The target is the flagellar protein FliS from Eubacteriales.

Target sequence: MNKEAIQFFTARITQASRSELVVILYEMTLTSIEEAERSYMENDLNNFDKELKAAQRNVCELMSALDYRYKISYDLLSLYLYTNKNIITAIVRQNPITLQKAKAVLKKLLAGFEEVSKADTSGPMMRNAQQLYAGLTYSRGSLNETFIDSSNKSRGFIA

Starting binder: MSERVRRNVRALVEELMKDPDSVDEDSERFRDLREALADVVAEPGKGRDPPERLARLLEERAR

Predicted starting complex, target first:
């Protein structure tokens, strides 16, 4: 995933409602799978592996975001486990054939969550974005003499 | 959530795992799925930090 796409998703996360964050996770996952497919066609198996492992990690985030007090969450878990299986199979076999099944499931769930997010009037989840930004900023306030070659400055998202 | 909605959602999950491209987004079963999804998304769980976790994962990839 290129730098511009990362900045795009990061900005959206800081302004996302609960439901929109789920939508963003689906989109990030699909983007990584599509980049892996492109890398495979370009014979870049290292990036194929890297992007699929990123997609797998995003599916794990979706699983951890479920509210298991609801029975529907276990049905979604089944779909996420199925999706994860298809991604892992592609990694192990070095072959994108099972990714179509993973993408098709994710696209259908994305369509469902997009409709839910349109009805969601709740505000952003990330209430402490300014606090996180401030923490990152002042934690980098030590001396700069040893960091002449460093570009490690605090990054925050102001949305 | 009614037993009918739960049964339809479960059947739809099986269809998605079998042939996801055949699933009709305009069907009654898919509408029942959307209704159920609203419950899962509308109540953020305590102790969950998806936005902060995801933002940190993206920052690591930017390096």
């Amino acid at each position: 995933m290129n730098k511009e796409a990362i900045q795009f998703f990061t900005a959206r996360i800081t302004q996302a409602s609960r439901s929109e964050l789920v939508v963003i996770l689906y989109e990030m996952t699909l983007t990584s799978i599509e980049e892996a497919e492109r890398s495979y066609m370009e014979n870049d198996l290292n990036n194929f592996d890297k992007e699929l492992k990123a997609a797998q990690r995003n599916v794990c985030e979706l699983m951890s975001a479920l509210d298991y007090r609801y029975k529907i969450s276990y049905d979604l878990l089944s779909l996420y486990l199925y999706t994860n299986k298809n991604i892992i199979t592609a990694i192990v076999r070095q072959n994108p054939i099972t990714l179509q099944k993973a993408k098709a499931v994710l696209k259908k769930l994305l369509a469902g969550f997009e409709e839910v997010s349109k009805a969601d009037t709740s505000g952003p989840m990330m209430r402490n974005a300014q606090q996180l930004y401030a923490g990152l900023t002042y934690s980098r306030g030590s001396l700069n003499e040893t960091f002449i070659d460093s570009s490690n400055k605090s990054r925050g998202f102001i949305a | 959530m009614s037993e009918r909605v739960r049964r339809n959602v479960r059947a739809l999950v099986e269809e998605l795992m079998k042939d996801p491209d055949s699933v009709d987004e305009d069907s009654e079963r898919f509408r029942d799925l959307r209704e159920a999804l609203a419950d899962v998304v509308a109540e953020p769980g305590k102790g969950r930090d998806p936005p902060e976790r995801l933002a940190r994962l993206l920052e690591e990839r930017a390096r």

Every structure and effect described here is a computed prediction, unverified by experiment.

Would the binder bind better or worse after Val13Arg, Leu57Glu and Arg61Pro?

Result: Much worse, by prediction. In the starting design, the first incumbent, Val13 touches target Asp75 and Leu79, Leu57 meets target Glu61, and Arg61 forms a salt bridge with target Glu51. The variant has no reliable pose. Charge repulsion at 57 or a proline-disrupted helix could be responsible.

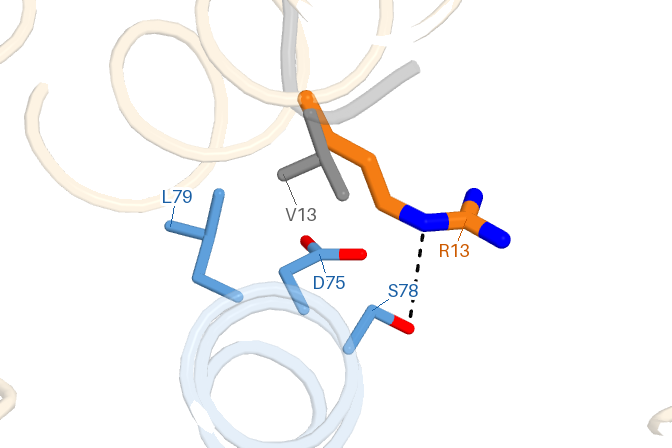
Val13Arg near target Asp75, Ser78 and Leu79, with the old side chain gray, the new one orange and target residues blue. Each close-up shows one of several predicted models, with close polar atoms joined by dashes; the text goes by what most predictions agree on, which may be fewer bonds.

Before Pro20Trp, Phe30Asn and Leu54Met go on an order sheet, do they hurt binding?

Result: Yes, predicted binding suffers badly, with no dependable placement. The incumbent's Pro20 rests on target Ala104 and Val105, Phe30 on target Gly112, and Leu54 on target Ile13 and Leu25. Three nonpolar contacts change together, so the cause is unclear.

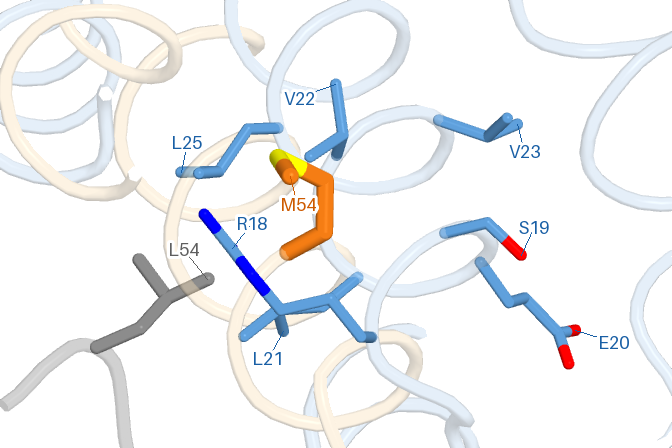
Leu54Met, overlaid on the earlier pose, near target Leu21, Val22 and Leu25.

How would binding shift if the binder took on Leu33Met and Ala36Lys?

Result: It would likely weaken sharply. Leu33 only grazes target Ile72 and Leu109, while Ala36 sits against that same isoleucine. A long, charged lysine may suit this greasy spot poorly, though the pose is too uncertain to tell.

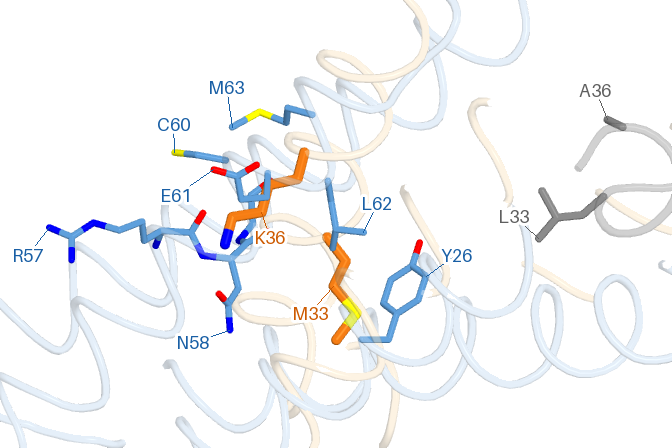
Ala36Lys and Leu33Met, overlaid on the earlier pose, with target Tyr26 and Arg57 through Met63.

What would you expect from Asp39Glu, Pro51Ala and Ala55Arg?

Result: Expect much stronger binding; this variant becomes the incumbent. The longer Glu39 lies against target Tyr70, which aspartate scarcely reached. Ala51 keeps proline's contacts with target Leu21 and Met126 but loses Met125, and Arg55 brushes target Ile13. Binder Leu54 adds target Ile24, while binder Lys46 and Arg61 gain hydrogen bonds to the target's Leu66 backbone and Ser32, respectively. Helix 3 may sit better, but no mutation earns individual credit.

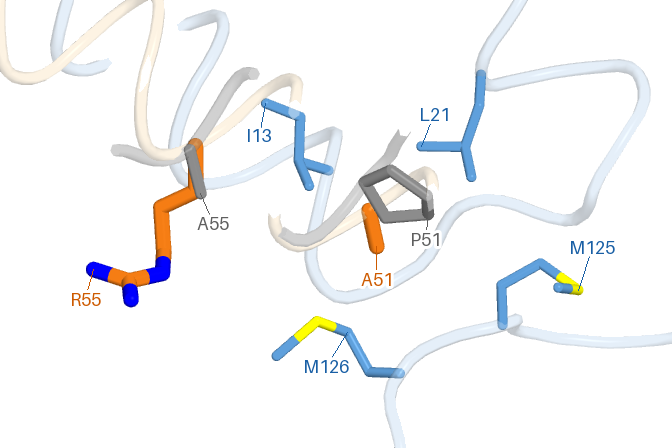
Pro51Ala and Ala55Arg with target Ile13, Leu21, Met125 and Met126.

Imagine the incumbent with Leu16Arg, Glu25Asp and Phe30Leu. How would its affinity compare?

Result: Far lower predicted affinity, without a credible pose. All three original residues touch target Lys108, Glu25 through a salt bridge. Arginine would bring a like charge near that lysine, and the shorter aspartate might not reach it.

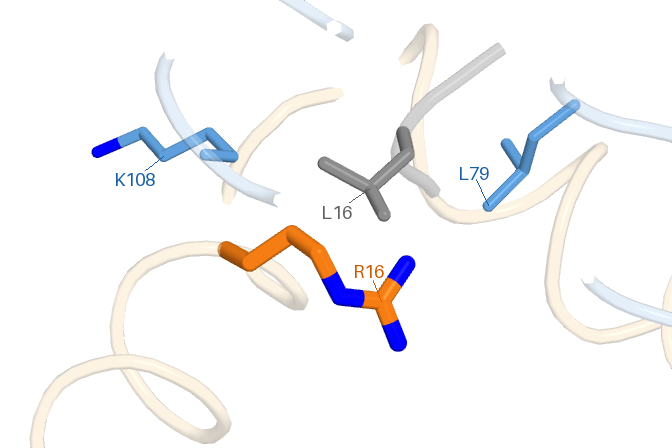
Leu16Arg, overlaid on the earlier pose, beside target Leu79 and Lys108.

Would binding be better or worse after Met17Phe and Val40Leu?

Result: Better, in the prediction, and both are carried forward. Phe17 keeps methionine's partners, target Ser78, Leu79 and Tyr82, and Leu40 keeps valine's, target Tyr70 and Ile72. The backbone hydrogen bonds to target Tyr82 and Leu66 disappear. Larger nonpolar side chains may fill the same sites more fully.

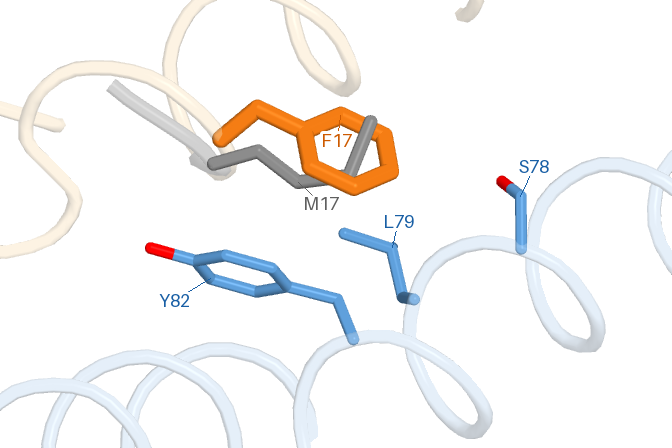
Met17Phe against target Ser78, Leu79 and Tyr82.

Before anyone orders Asp21Phe, Phe30Gln and Leu37Met, do they harm binding?

Result: Yes, modelled binding drops steeply. Phe21 gains packing on target Gln100, Lys101 and Ala104, but Gln30 gives up the ring's contacts with target Ala111 and Gly112. Met37 trades target Leu76 for Leu109. Exposing the flat surface at target Gly112 plausibly costs more than the new contacts return.

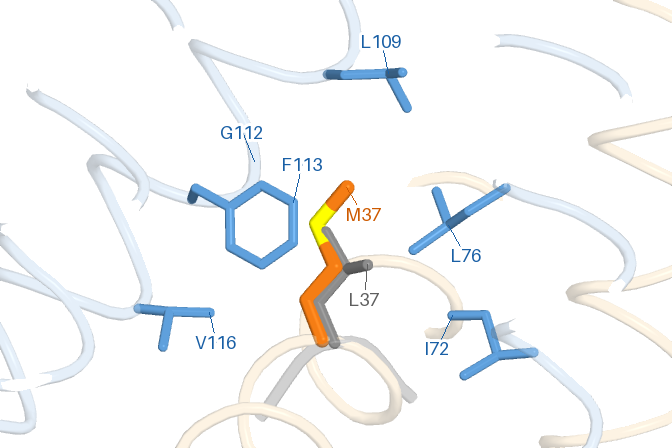
Leu37Met among target Leu76, Leu109, Gly112 and Phe113.

How would binding move with Arg48Tyr and Leu57Ala?

Result: It would probably weaken. Tyr48 reaches target Ser64 and Ala65, where arginine had no steady partner. Ala57, however, loses leucine's packing against target Arg57 and Glu61, and binder Pro50 leaves target Leu21. Trimming the leucine may loosen helix 3.

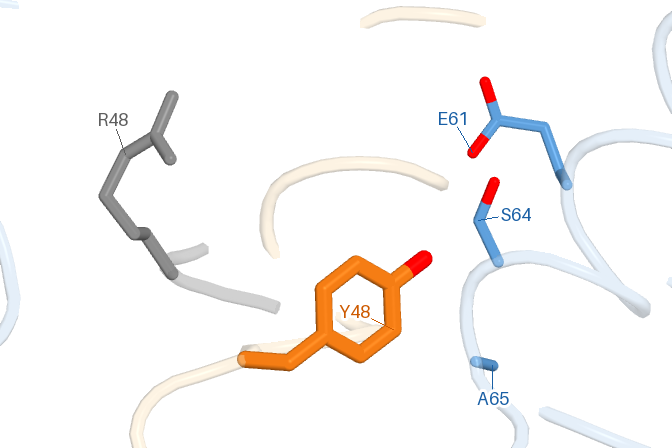
Arg48Tyr near target Glu61, Ser64 and Ala65.

What should you expect from Leu33Phe, Leu54Gln and Leu58Ile?

Result: Expect weaker binding, with a shifted pose. Phe33 packs more fully on target Ile72 and Leu109, but Gln54 loses target Ile13, Leu21 and Ile24, and Ile58 loses target Ile6, Phe9 and Thr10. This largely hydrophobic surface seems to prefer the leucines to a polar amide and a differently branched chain.

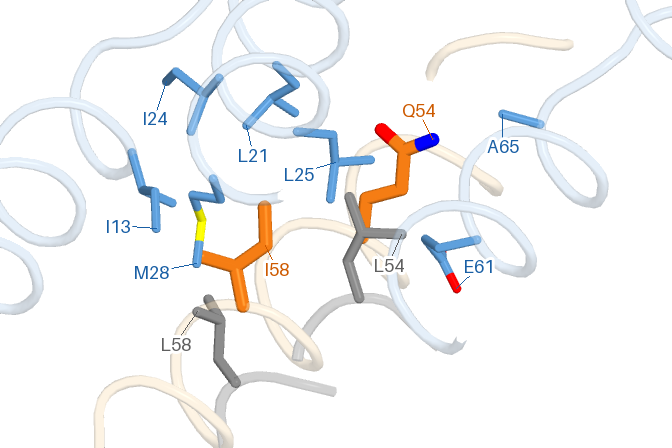
Leu58Ile and Leu54Gln with target Ile13, Leu21, Ile24, Leu25 and Met28.

Picture the incumbent with Glu39Thr, Gly45Ser and Arg48Tyr. How would its affinity compare?

Result: Higher predicted affinity, making this the new incumbent. Thr39 stays on target Tyr70, and Ser45 lightly touches target Asp67, Arg155 and Gly156. Tyr48 hydrogen-bonds to target Glu61 and packs on target Ala65, plausibly anchoring its loop. The same tyrosine accompanied a loss alongside Leu57Ala, which casts suspicion on that alanine without isolating the tyrosine's contribution.

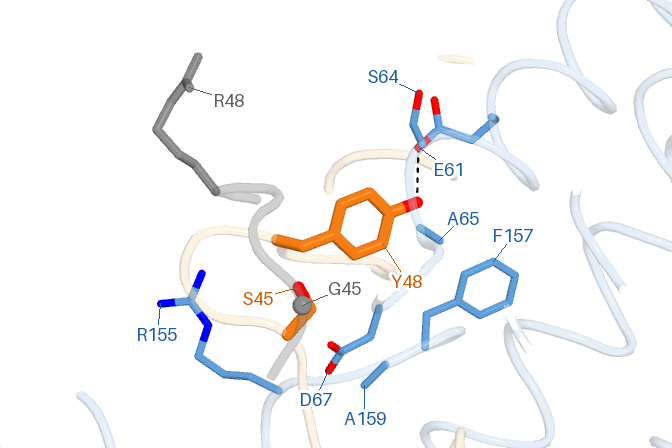
Arg48Tyr and Gly45Ser near target Glu61, Ala65, Asp67 and Arg155.

Would the binder do better or worse after Val13Ile, Ala42Leu and Ala62Leu?

Result: Much worse, the prediction says. Ile13 keeps valine's partners. Leu42 packs on target Val116 and Asp120 but loses alanine's backbone hydrogen bond to target Arg18. Leu62 extends beyond target Ile6 to Phe9, Thr10 and Met28. The lost bond or crowding may outweigh the added packing.

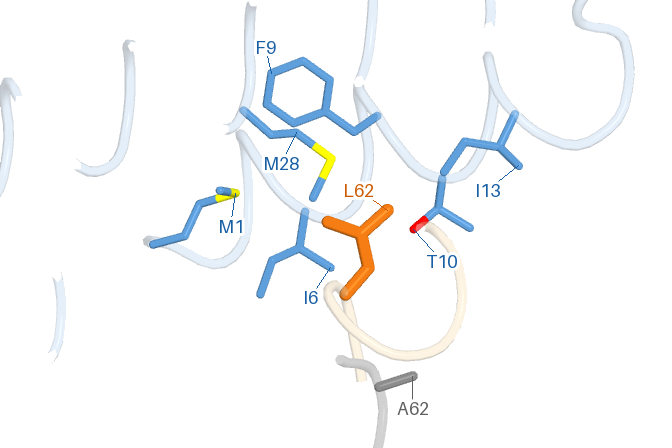
Ala62Leu, with the old binder overlaid on the new pose, near target Ile6, Phe9, Thr10 and Met28.

Before ordering Glu25Phe, Leu40Thr and Ala42Phe, should we expect them to hurt binding?

Result: Yes, computed binding suffers severely, and no trustworthy pose emerges. Phe25 cannot form the salt bridge to target Lys108, Thr40 offers less nonpolar surface to target Tyr70 and Ile72, and Phe42 adds bulk where the backbone met target Arg18. Any could contribute.

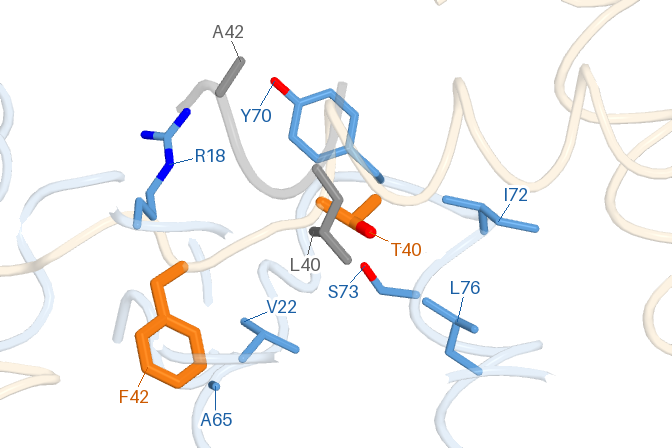
Leu40Thr and Ala42Phe with target Arg18, Tyr70 and Ile72.

How would binding change with Leu16Ile, Phe17Leu and Phe30His?

Result: It would likely weaken. Ile16 and Leu17 retain their predecessors' partners, but His30 loses hold of target Ala111 and Gly112. The pose shifts, and binder Asp19 and Asp21 gain salt bridges to target Lys101, apparently too little compensation. Every variant replacing Phe30 ranks lower, though each carries other mutations.

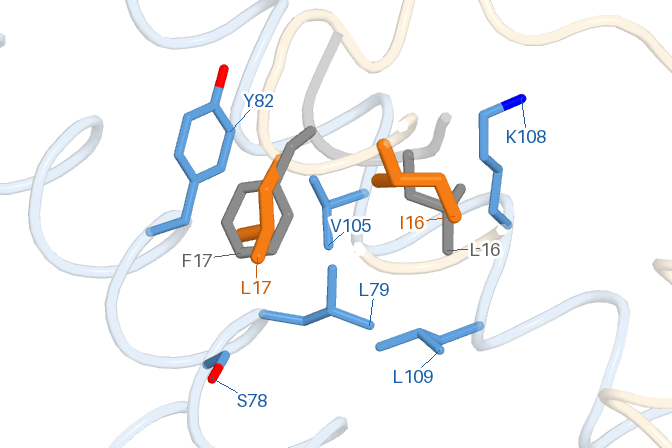
Phe17Leu and Leu16Ile near target Ser78, Leu79, Tyr82 and Lys108.

What would you expect of Ala42Leu, Lys46Gly and Ala62Leu?

Result: Expect far weaker binding. Both leucines again add packing, and position 46 has no steady contact before or after. The pose moves, and binder residues 41 and 42 lose their backbone hydrogen bonds to target Arg18, as Tyr48 loses its bond to target Glu61. A second large drop with this leucine pair suggests at least one is too bulky.

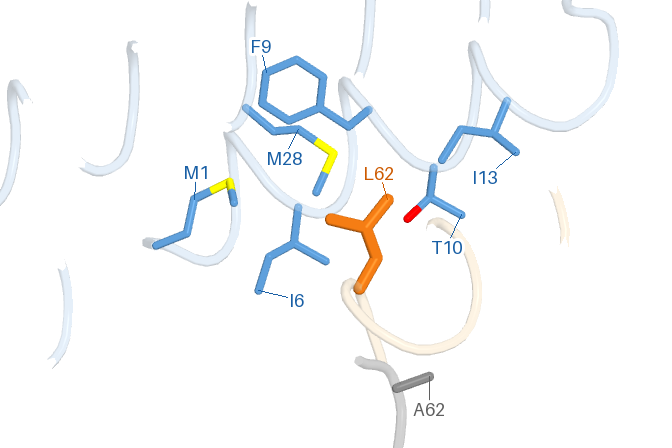
Ala62Leu, with the old binder overlaid on the new pose, beside target Ile6, Phe9, Thr10, Ile13 and Met28.

Imagine a variant differing only by Val23Gln, Leu58Met and Ala62Leu. How would its affinity compare?

Result: Far lower, as modelled, with no convincing placement. The incumbent's Val23 packs on target Lys108 and bonds to it through the backbone, while Leu58 nestles among target Ile6, Phe9, Thr10, Ile13 and Met28. Leu62 may crowd that patch, but it is never tried alone.

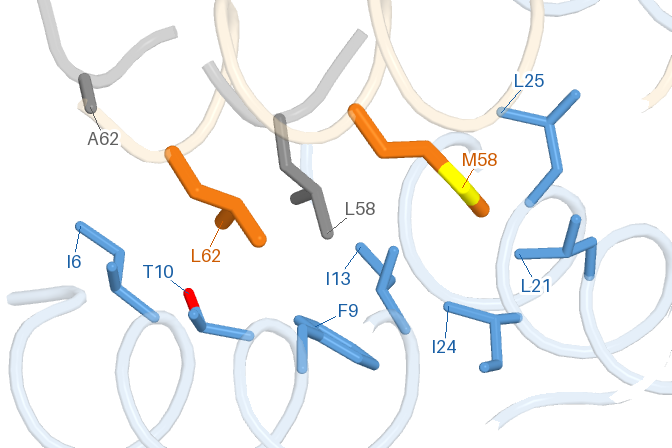
Leu58Met and Ala62Leu with target Ile6, Phe9, Thr10 and Ile13.

Would binding be better or worse after Val13Ala, Tyr48Asp and Pro50Thr?

Result: Worse, by prediction. Ala13 loses target Leu79, and Thr50 loses target Phe157. Asp48 abandons target Glu61 and Ala65 for a salt bridge with target Arg18, which loses its hydrogen bond to binder Val41's backbone. The new charge pair seemingly cannot repay these losses.

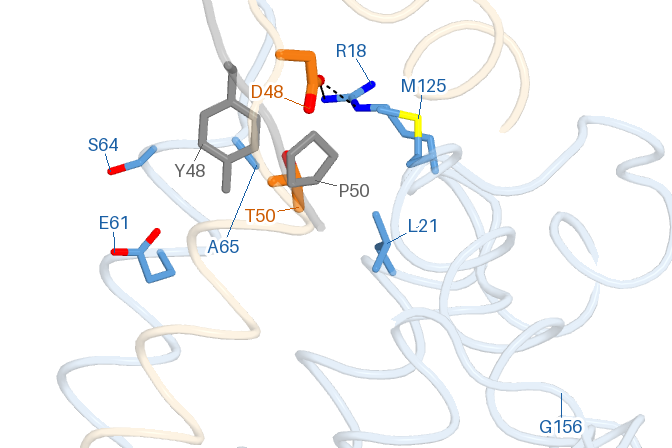
Tyr48Asp and Pro50Thr near target Arg18, Leu21, Glu61 and Ala65.

The best design overall carries Met17Phe, Asp39Thr, Val40Leu, Gly45Ser, Arg48Tyr, Pro51Ala and Ala55Arg. It has a confidently modelled interface and is predicted to bind far better than the start.

Final binder: MSERVRRNVRALVEELFKDPDSVDEDSERFRDLREALATLVAEPSKGYDPAERLRRLLEERAR

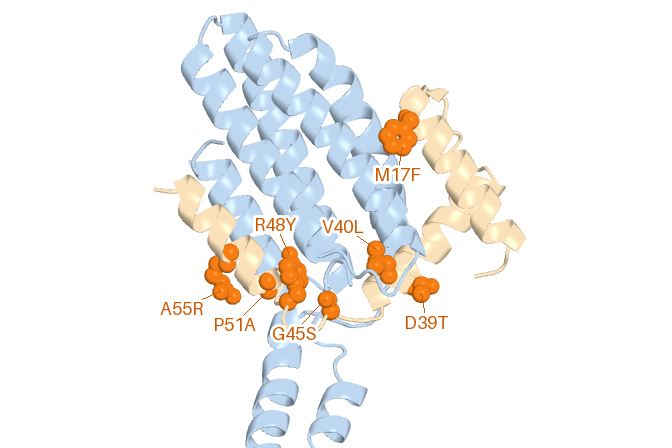
The final complex, with the target pale blue, the binder pale orange and side chains changed from the start as orange spheres.

The predictions favor nonpolar contacts from all three binder helices, although grouped mutations leave each preference an inference. In helix 1, Val13, Leu16 and aromatic Phe17 cover the area around target Leu79. In helix 2, Phe30 and Leu37 cover target Gly112, while small Ala36 and larger Leu40 meet target Ile72. In helix 3, Leu54 and Leu58 fill the hydrophobic surface around target Ile13, with Leu57 against target Glu61.

The favored polar anchors are binder Glu25 to target Lys108, the backbone of binder residues 41 and 42 to target Arg18, and binder Tyr48 to target Glu61. The predictions argue against polar or charged replacements at the nonpolar sites, giving up Phe30, and enlarging Ala42 or Ala62, even when the extra bulk adds contacts.